The target is the immunity protein Imm1: MLVIESWVINDDSPVPVSSEVVLEALRARIDRGQRETWLASSSGRVLAFVTNTERAMVMLLEEEGDPGEHAVDPEAEGSSDGFVLSNEQDDEYPDEDTVPIGEAFRLVEHIVGTGSWPTNARWVGDR

The starting binder is a nanobody, numbered sequentially along its chain: QVQLQESGGGLVQAGGSLRLSCTTSGRLYDVVEISWFRQAPGEEREFVGAIKLGGGSTYYADSVKGRFTISRDNAKNTFYLQMNSLKTEDTAVYYCAAEKHRALRGLRSRYYWGQGTQVTVSS

Modelled complex:
Amino acid sequence: MLVIESWVINDDSPVPVSSEVVLEALRARIDRGQRETWLASSSGRVLAFVTNTERAMVMLLEEEGDPGEHAVDPEAEGSSDGFVLSNEQDDEYPDEDTVPIGEAFRLVEHIVGTGSWPTNARWVGDR
Amino acid sequence: QVQLQESGGGLVQAGGSLRLSCTTSGRLYDVVEISWFRQAPGEEREFVGAIKLGGGSTYYADSVKGRFTISRDNAKNTFYLQMNSLKTEDTAVYYCAAEKHRALRGLRSRYYWGQGTQVTVSS
Repeated sequence: MLVIESWVINDDSPVPVSSEVVLEALRARIDRGQRETWLASSSGRVLAFVTNTERAMVMLLEEEGDPGEHAVDPEAEGSSDGFVLSNEQDDEYPDEDTVPIGEAFRLVEHIVGTGSWPTNARWVGDR
Repeated sequence: QVQLQESGGGLVQAGGSLRLSCTTSGRLYDVVEISWFRQAPGEEREFVGAIKLGGGSTYYADSVKGRFTISRDNAKNTFYLQMNSLKTEDTAVYYCAAEKHRALRGLRSRYYWGQGTQVTVSS
């Protein structure tokens, strides 16, 4: 039996997003300058997507306060700036702790659709 | 975004007690700890204590252990610093701070900061 959890984009709409529409929603948010997106699931999980438009940090939490897991690009070197957080200050992240934006979209779509990282995804626990 | 507002500061006599509040607004998903810091004039900001959001454990600087207690009221989105047996050396501006999740800290900032509240302990 599949366990279906629903996901809502915080501070956007109380209507759940499906895997088929979540990328359209993320792109619309980016187009209007909202580079930090948080999704909450019906089971209490949290998915974060923070982008500088070229790369994104993608993080999955099981609950509030959970250090969680985040996607990595282990071969990437250096860092990138332009990650604007909700306090309006930008930050710089090591590239190895982010992924290219296209991969980030695929991760979010998959997690929203299935509840887990894709089997070929690379991620680390932050616990 | 999380926003932090301290309140409850004021003038108190040595040996007295005071409770500070840190009211949070917005989501705490990007936060792993709420911490209290203090800064006296001409001195560096000093860690006072913290409460972990996962599990709720607390820890304190040696200078305040046994006198200060941090607690959380989830219904009010508020964290408290209970300060007992106050000394003149506790006089400072007290800040609450939210420590960002490790993946969100980046290279430039670790904390979201409140505005601070003044505590003055008179002899």

All structures and binding outcomes here come from prediction, not measurement.

The first candidate, Tyr29→Phe + Ala103→Lys, has an unfavorable predicted effect on binding. In the starting binder, our baseline, Tyr29 of CDR1 rests on target Trp38 and Val46, while Ala103 of CDR3 sits against target Met57 and His70. The variant cannot be placed reliably. Losing a hydroxyl or forcing a long, charged side chain into a small space could each be responsible.

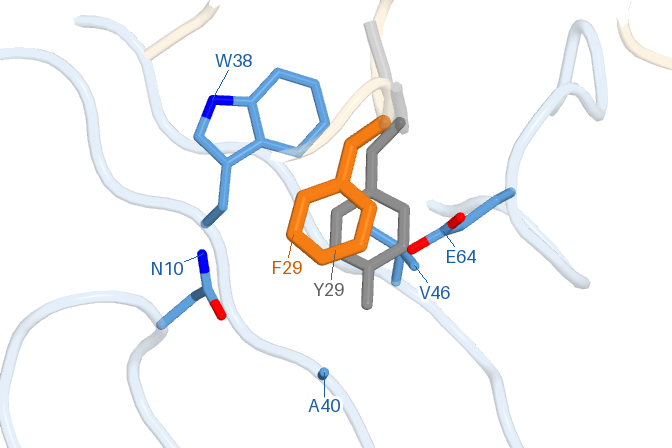
Tyr29→Phe is shown near target Asn10, Trp38 and Val46, with the old side chain gray, the new one orange and target residues blue. Each close-up shows one of several predicted models, with close polar atoms joined by dashes; the text counts only contacts that most of the models share.

According to the model, Gly54→Thr likely has little effect on binding. This CDR2 glycine only grazes target Gly65, whereas threonine hydrogen-bonds to the backbone of target Gly65 and Asp66. Elsewhere, binder Arg27 and Arg72 lose their salt bridges to target Asp11 and Glu64, which may cancel the gain. The baseline stays.

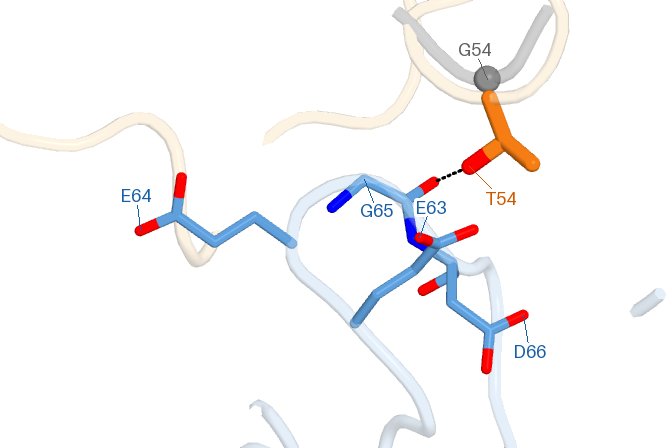
Gly54→Thr is shown beside target Glu63, Glu64, Gly65 and Asp66.

With Leu107→Tyr in place, the binder is expected to bind about as well as before, so leucine is kept. At this CDR3 position, either residue lies against target Glu92 and Pro94 and hydrogen-bonds through its backbone to target Asp91 and Glu92. The ring also reaches target Ser79, but the extra surface apparently adds little.

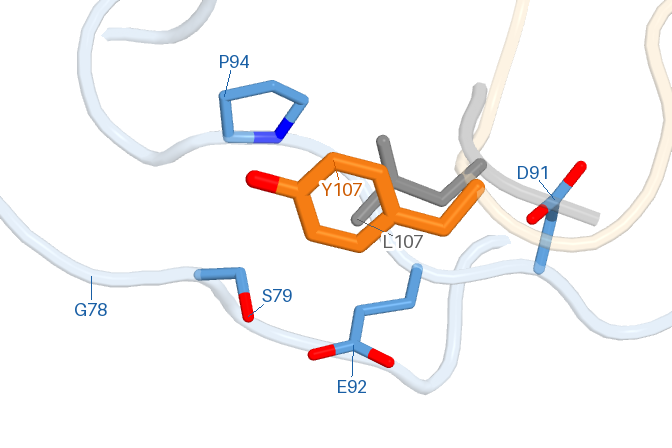
Leu107→Tyr is shown with target Ser79, Asp91, Glu92 and Pro94.

For the His101→Phe + Ala103→Phe variant, the computed strength of binding shrinks. Binder His101, in CDR3, contacts target Met59, Pro67 and Asp126 and hydrogen-bonds to the Pro67 backbone. A phenylalanine side chain cannot make that bond, and a second ring at 103 may crowd target Met57 and His70. The new geometry is uncertain, and neither substitution is tested alone.

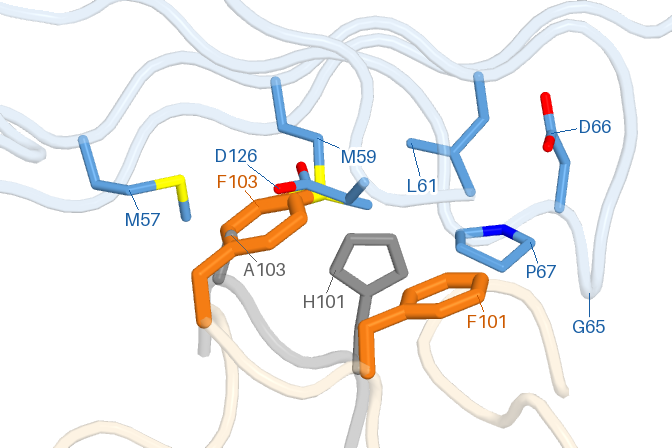
His101→Phe + Ala103→Phe is shown with target Met57, Met59, Pro67 and Asp126.

Introducing Leu107→Gln into the binder lowers its predicted affinity. No dependable model of the complex emerges, so we cannot see what becomes of the backbone bonds to target Asp91 and Glu92. Leucine and the tolerated tyrosine both offer a sizeable nonpolar surface, and glutamine may simply cover target Glu92 and Pro94 less well.

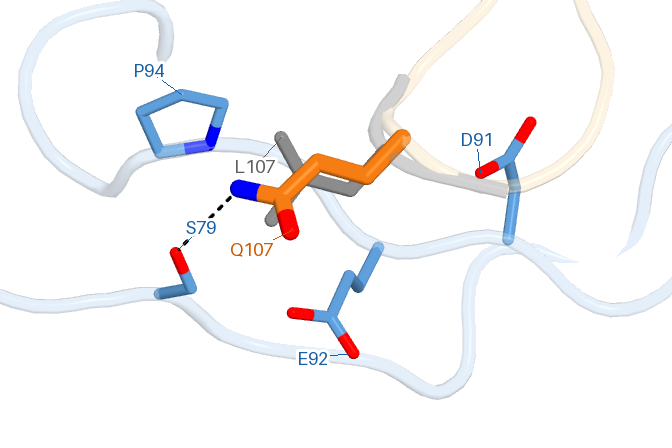
Leu107→Gln is shown with target Asp91, Glu92 and Pro94.

The predicted effect of Leu53→Tyr on binding is unfavorable. This CDR2 leucine only brushes target Glu64 and Gly65, and the variant has no trustworthy placement. Such light contacts do not explain the loss.

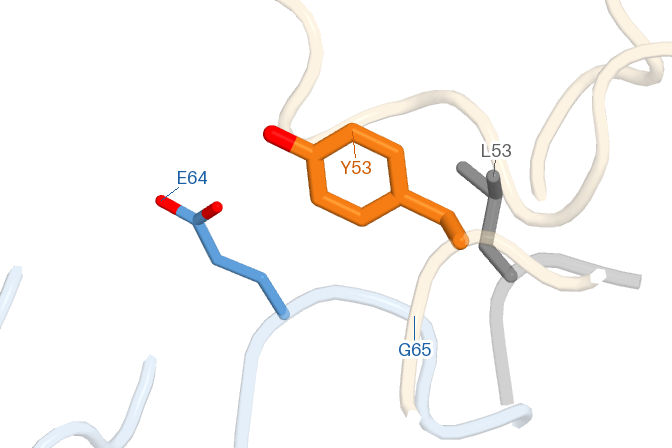
Leu53→Tyr is shown beside target Glu64 and Gly65.

The model suggests that Leu28→Tyr leaves binding about the same, and it is not adopted. Leu28, in CDR1, scarcely reaches target Glu64, which might leave room for a ring, but the variant's structure is too uncertain to confirm this.

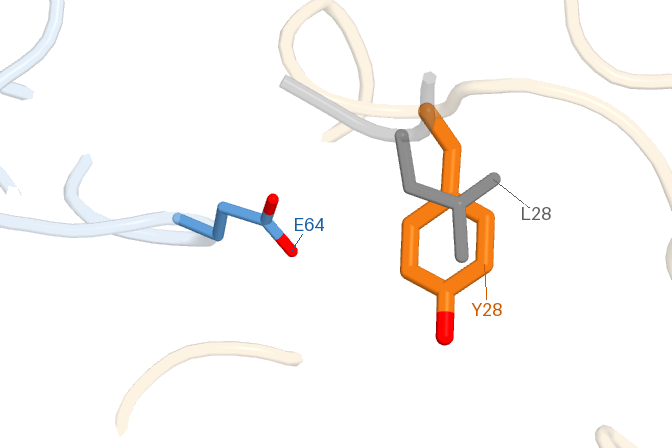
Leu28→Tyr is shown beside target Glu64.

With Arg108→Pro, the binder is expected to bind worse. This CDR3 arginine forms salt bridges with target Asp81, Asp90 and Glu92, and its backbone hydrogen-bonds to target Asp91. Proline removes a charge suited to this acidic patch and restricts the backbone. Either could matter, though no reliable structure shows which.

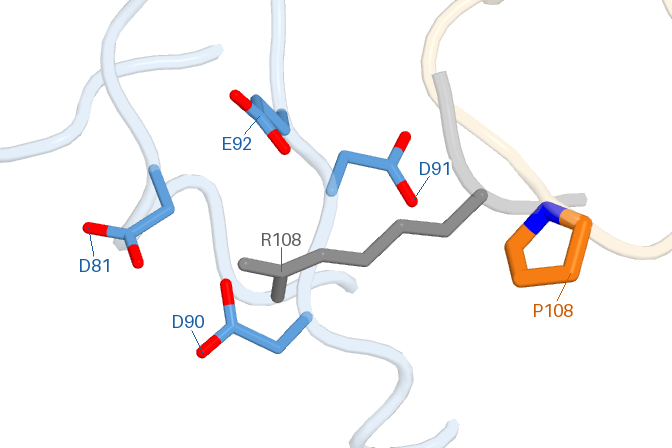
Arg108→Pro is shown with target Asp81, Asp90, Asp91 and Glu92.

For Gly54→Arg, the modelled strength of binding grows. Where glycine hardly meets the target, arginine lies along target Glu63 and Asp66 and forms salt bridges with both. The gain comes despite the nearby positive charge of target Arg127 and the loss of binder Arg72's salt bridge. Since threonine makes no clear difference here, reach and positive charge seem to be what this acidic loop rewards. This candidate becomes the baseline.

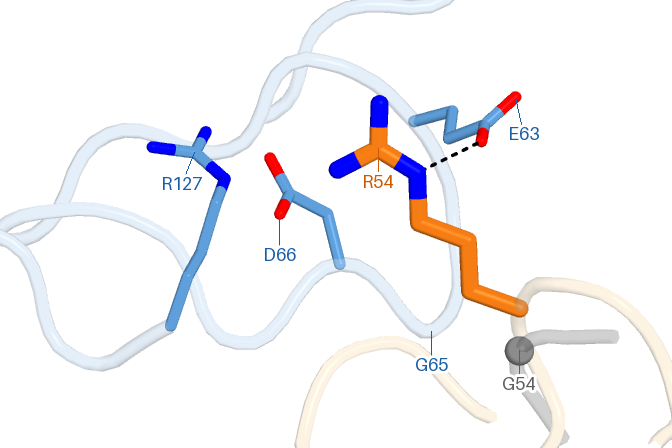
Gly54→Arg is shown with target Glu63, Asp66 and Arg127.

Introducing Gly106→Asn decreases the predicted affinity. This CDR3 glycine lightly touches target Asp91, Glu92 and Tyr93, and the variant does not settle into a credible complex. The loop may need glycine's conformational freedom, or lack room for a side chain beside the target strand.

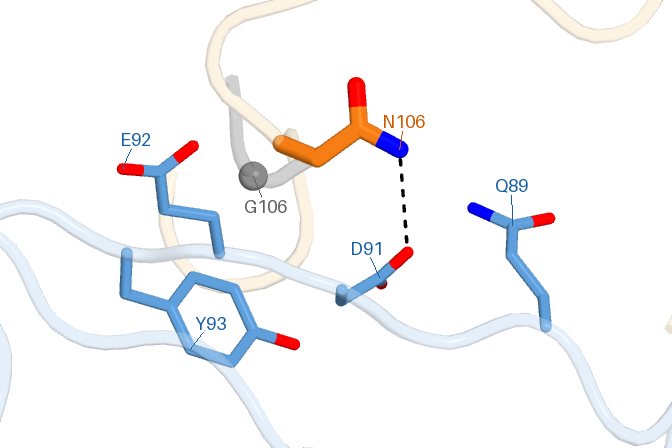
Gly106→Asn is shown with target Asp91, Glu92 and Tyr93.

The computed effect of Leu28→Asn + Tyr29→Ile on binding is unfavorable. In the current baseline, the Leu28 backbone hydrogen-bonds to target Glu64, while Tyr29 hydrogen-bonds to target Asn10 and leans on target Trp38, Val46 and Glu64. Isoleucine offers neither ring nor hydroxyl, a plausible cost, but the new arrangement is unresolved and the asparagine may contribute.

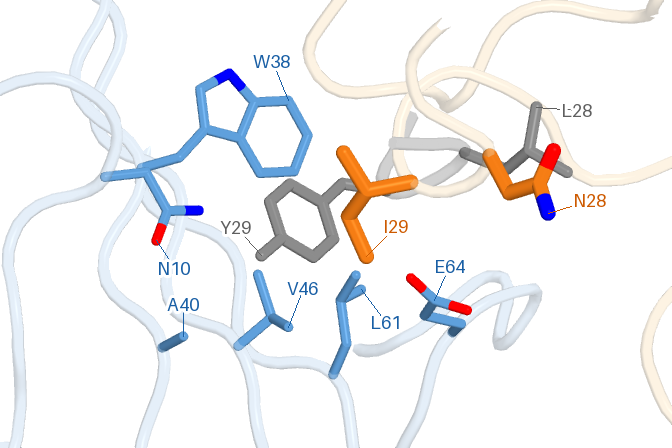
Leu28→Asn + Tyr29→Ile is shown with target Asn10, Trp38, Val46 and Glu64.

By the model's account, Arg102→Gly + Arg108→Gln likely diminishes binding. In CDR3, Arg102 pairs with target Asp97 and touches target Asp126, while Arg108 pairs with target Asp90 and Glu92. The variant's contacts cannot be read with confidence, but removing two positive charges presumably worsens the match to this acidic surface.

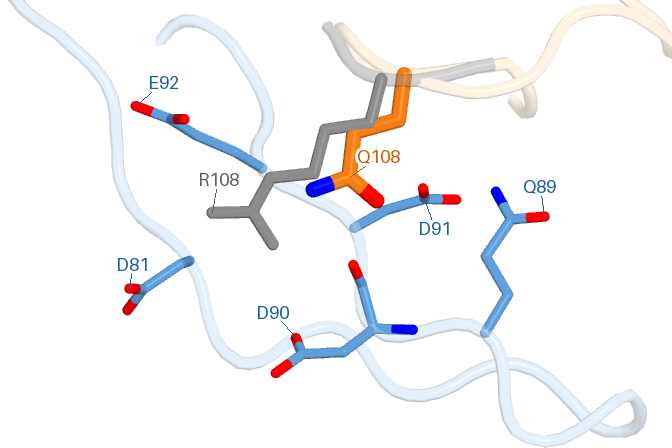
Arg108→Gln is shown with target Asp90, Asp91 and Glu92.

Carrying Leu28→Lys + Leu53→Ser, the binder is predicted to bind worse. Leu28 engages target Glu64 through its backbone, and Leu53 just skims target Gly65. The variant yields no convincing structure, so the cause stays open. Placing a lysine near an acidic residue evidently does not guarantee a gain.

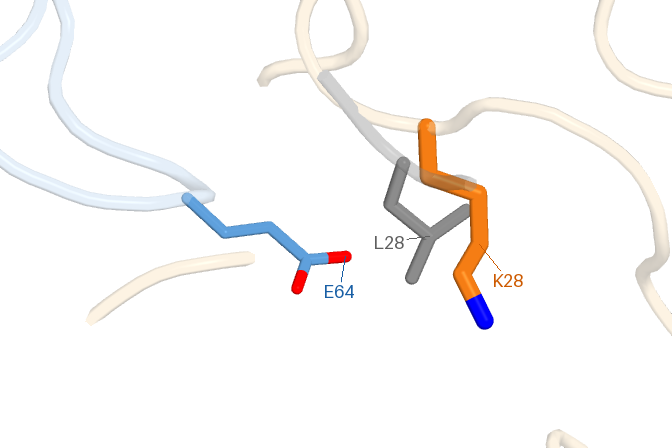
Leu28→Lys is shown beside target Glu64.

For Val31→Tyr + Ala103→Ile, the expected strength of binding falls. Position 31, in CDR1, only grazes target Gly65 with either side chain. Ile103 keeps alanine's contacts with target Met57 and His70 and adds target Met59, Tyr93 and Asp97. However, binder Leu104 loses contact with Met57, and binder Leu107 loses its backbone bond to target Asp91. The larger residue may gain contacts at its neighbors' expense, although the pair does not isolate it.

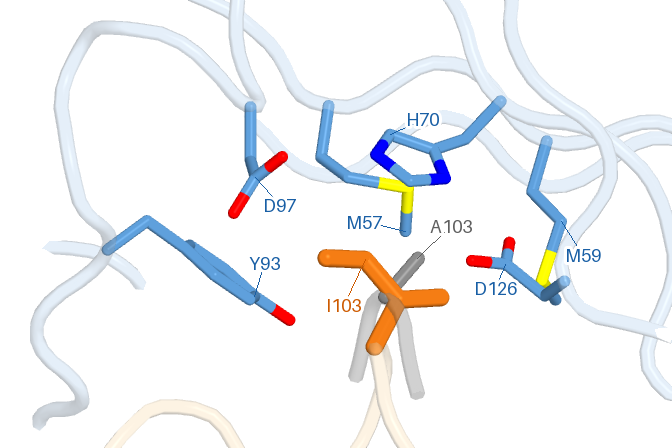
Ala103→Ile is shown with target Met57, Met59, His70 and Tyr93.

The predicted effect of Ser109→Gly on binding is strongly favorable. This CDR3 serine hydrogen-bonds to target Asp91, whereas glycine makes no lasting target contact. Next door, binder Arg108 gains a hydrogen bond to the backbone of target Asp90 and gives up its salt bridge with target Glu92. A close approach between binder Asp30 and target Glu36, both negative, also disappears. Glycine may let the loop settle more comfortably, though the contacts alone hardly explain so large a gain. This becomes the baseline, with Arg54 retained.

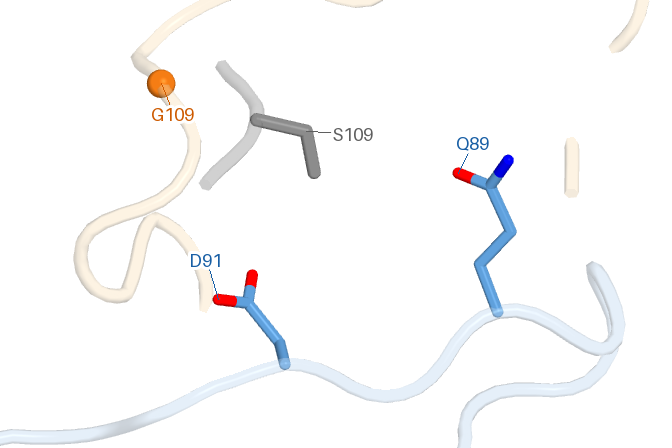
Ser109→Gly is shown with target Gln89 and Asp91.

The model indicates that Tyr112→Asn likely diminishes binding greatly. This CDR3 tyrosine only brushes target Leu85, and asparagine does not consistently reach the target, so the interface does not account for the size of the drop. Perhaps the ring supports the shape of the binder's own loop.

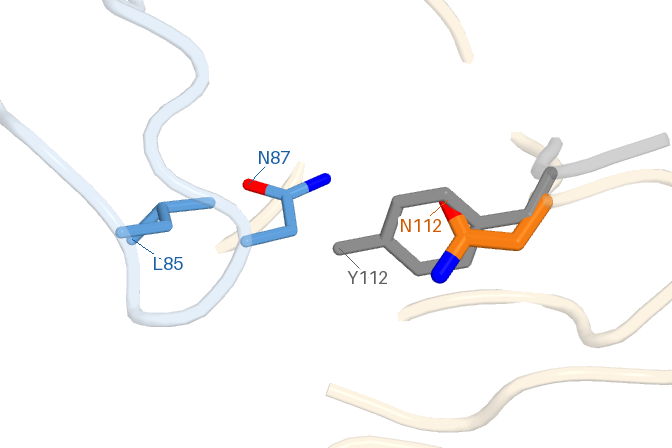
Tyr112→Asn is shown with target Leu85 and Asn87.

With Val32→Ile + Leu107→Arg in place, the binder is expected to bind better. Ile32, in CDR1, rests on target Pro67 as valine does. Arg107 keeps the backbone pairing with target Glu92, adds a salt bridge to its side chain and restores the backbone bond to target Asp91. Charge complementarity would fit the lack of gain from tyrosine or glutamine at 107, but the credit belongs to the pair, and both substitutions are kept.

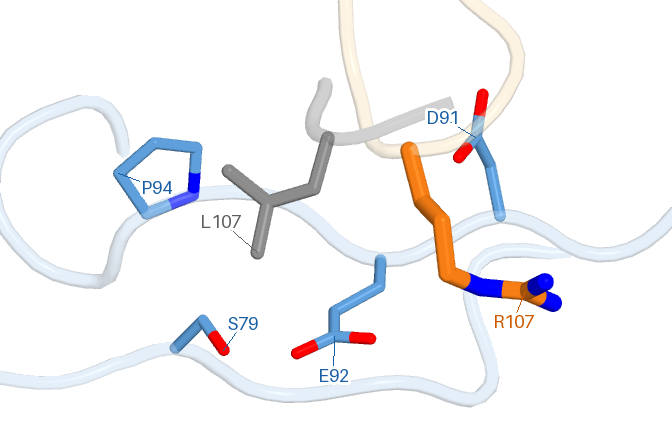
Leu107→Arg is shown with target Asp91, Glu92 and Pro94.

The best design carries Val32→Ile + Gly54→Arg + Leu107→Arg + Ser109→Gly, has a confidently modelled interface and is predicted to bind far better than the start: QVQLQESGGGLVQAGGSLRLSCTTSGRLYDVIEISWFRQAPGEEREFVGAIKLRGGSTYYADSVKGRFTISRDNAKNTFYLQMNSLKTEDTAVYYCAAEKHRALRGRRGRYYWGQGTQVTVSS

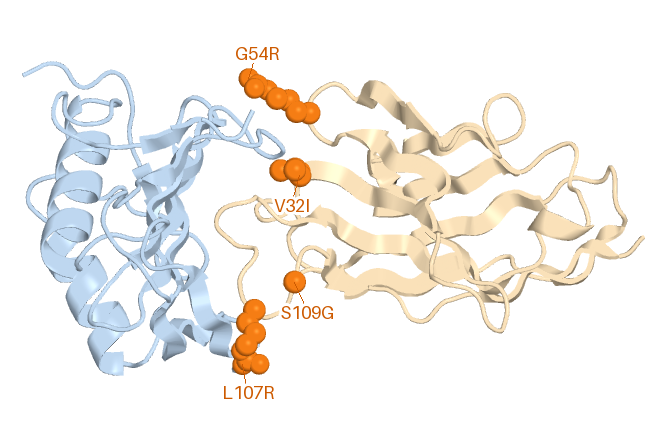
The final complex is shown with the target pale blue, the binder pale orange and the side chains that differ from the start as orange spheres.

The predictions favor positive charge at two acidic regions of Imm1: binder Arg54 at target Glu63 and Asp66, and binder Arg107 and Arg108 along the target strand from Asp90 to Glu92, which the binder also holds through backbone hydrogen bonds. For the more hydrophobic surface around target Trp38, Met57, Met59 and Pro67, they favor a binder with tyrosine at 29, an aliphatic residue at 32, a hydrogen-bonding histidine at 101, a small alanine at 103 and leucine at 104. They also favor glycine at binder positions 106 and 109, leucine at 53 and tyrosine at 112, despite little direct contact. They disfavor glutamine at 107 and candidates that remove binder Arg108 or enlarge position 103, although the latter is only tested alongside other substitutions.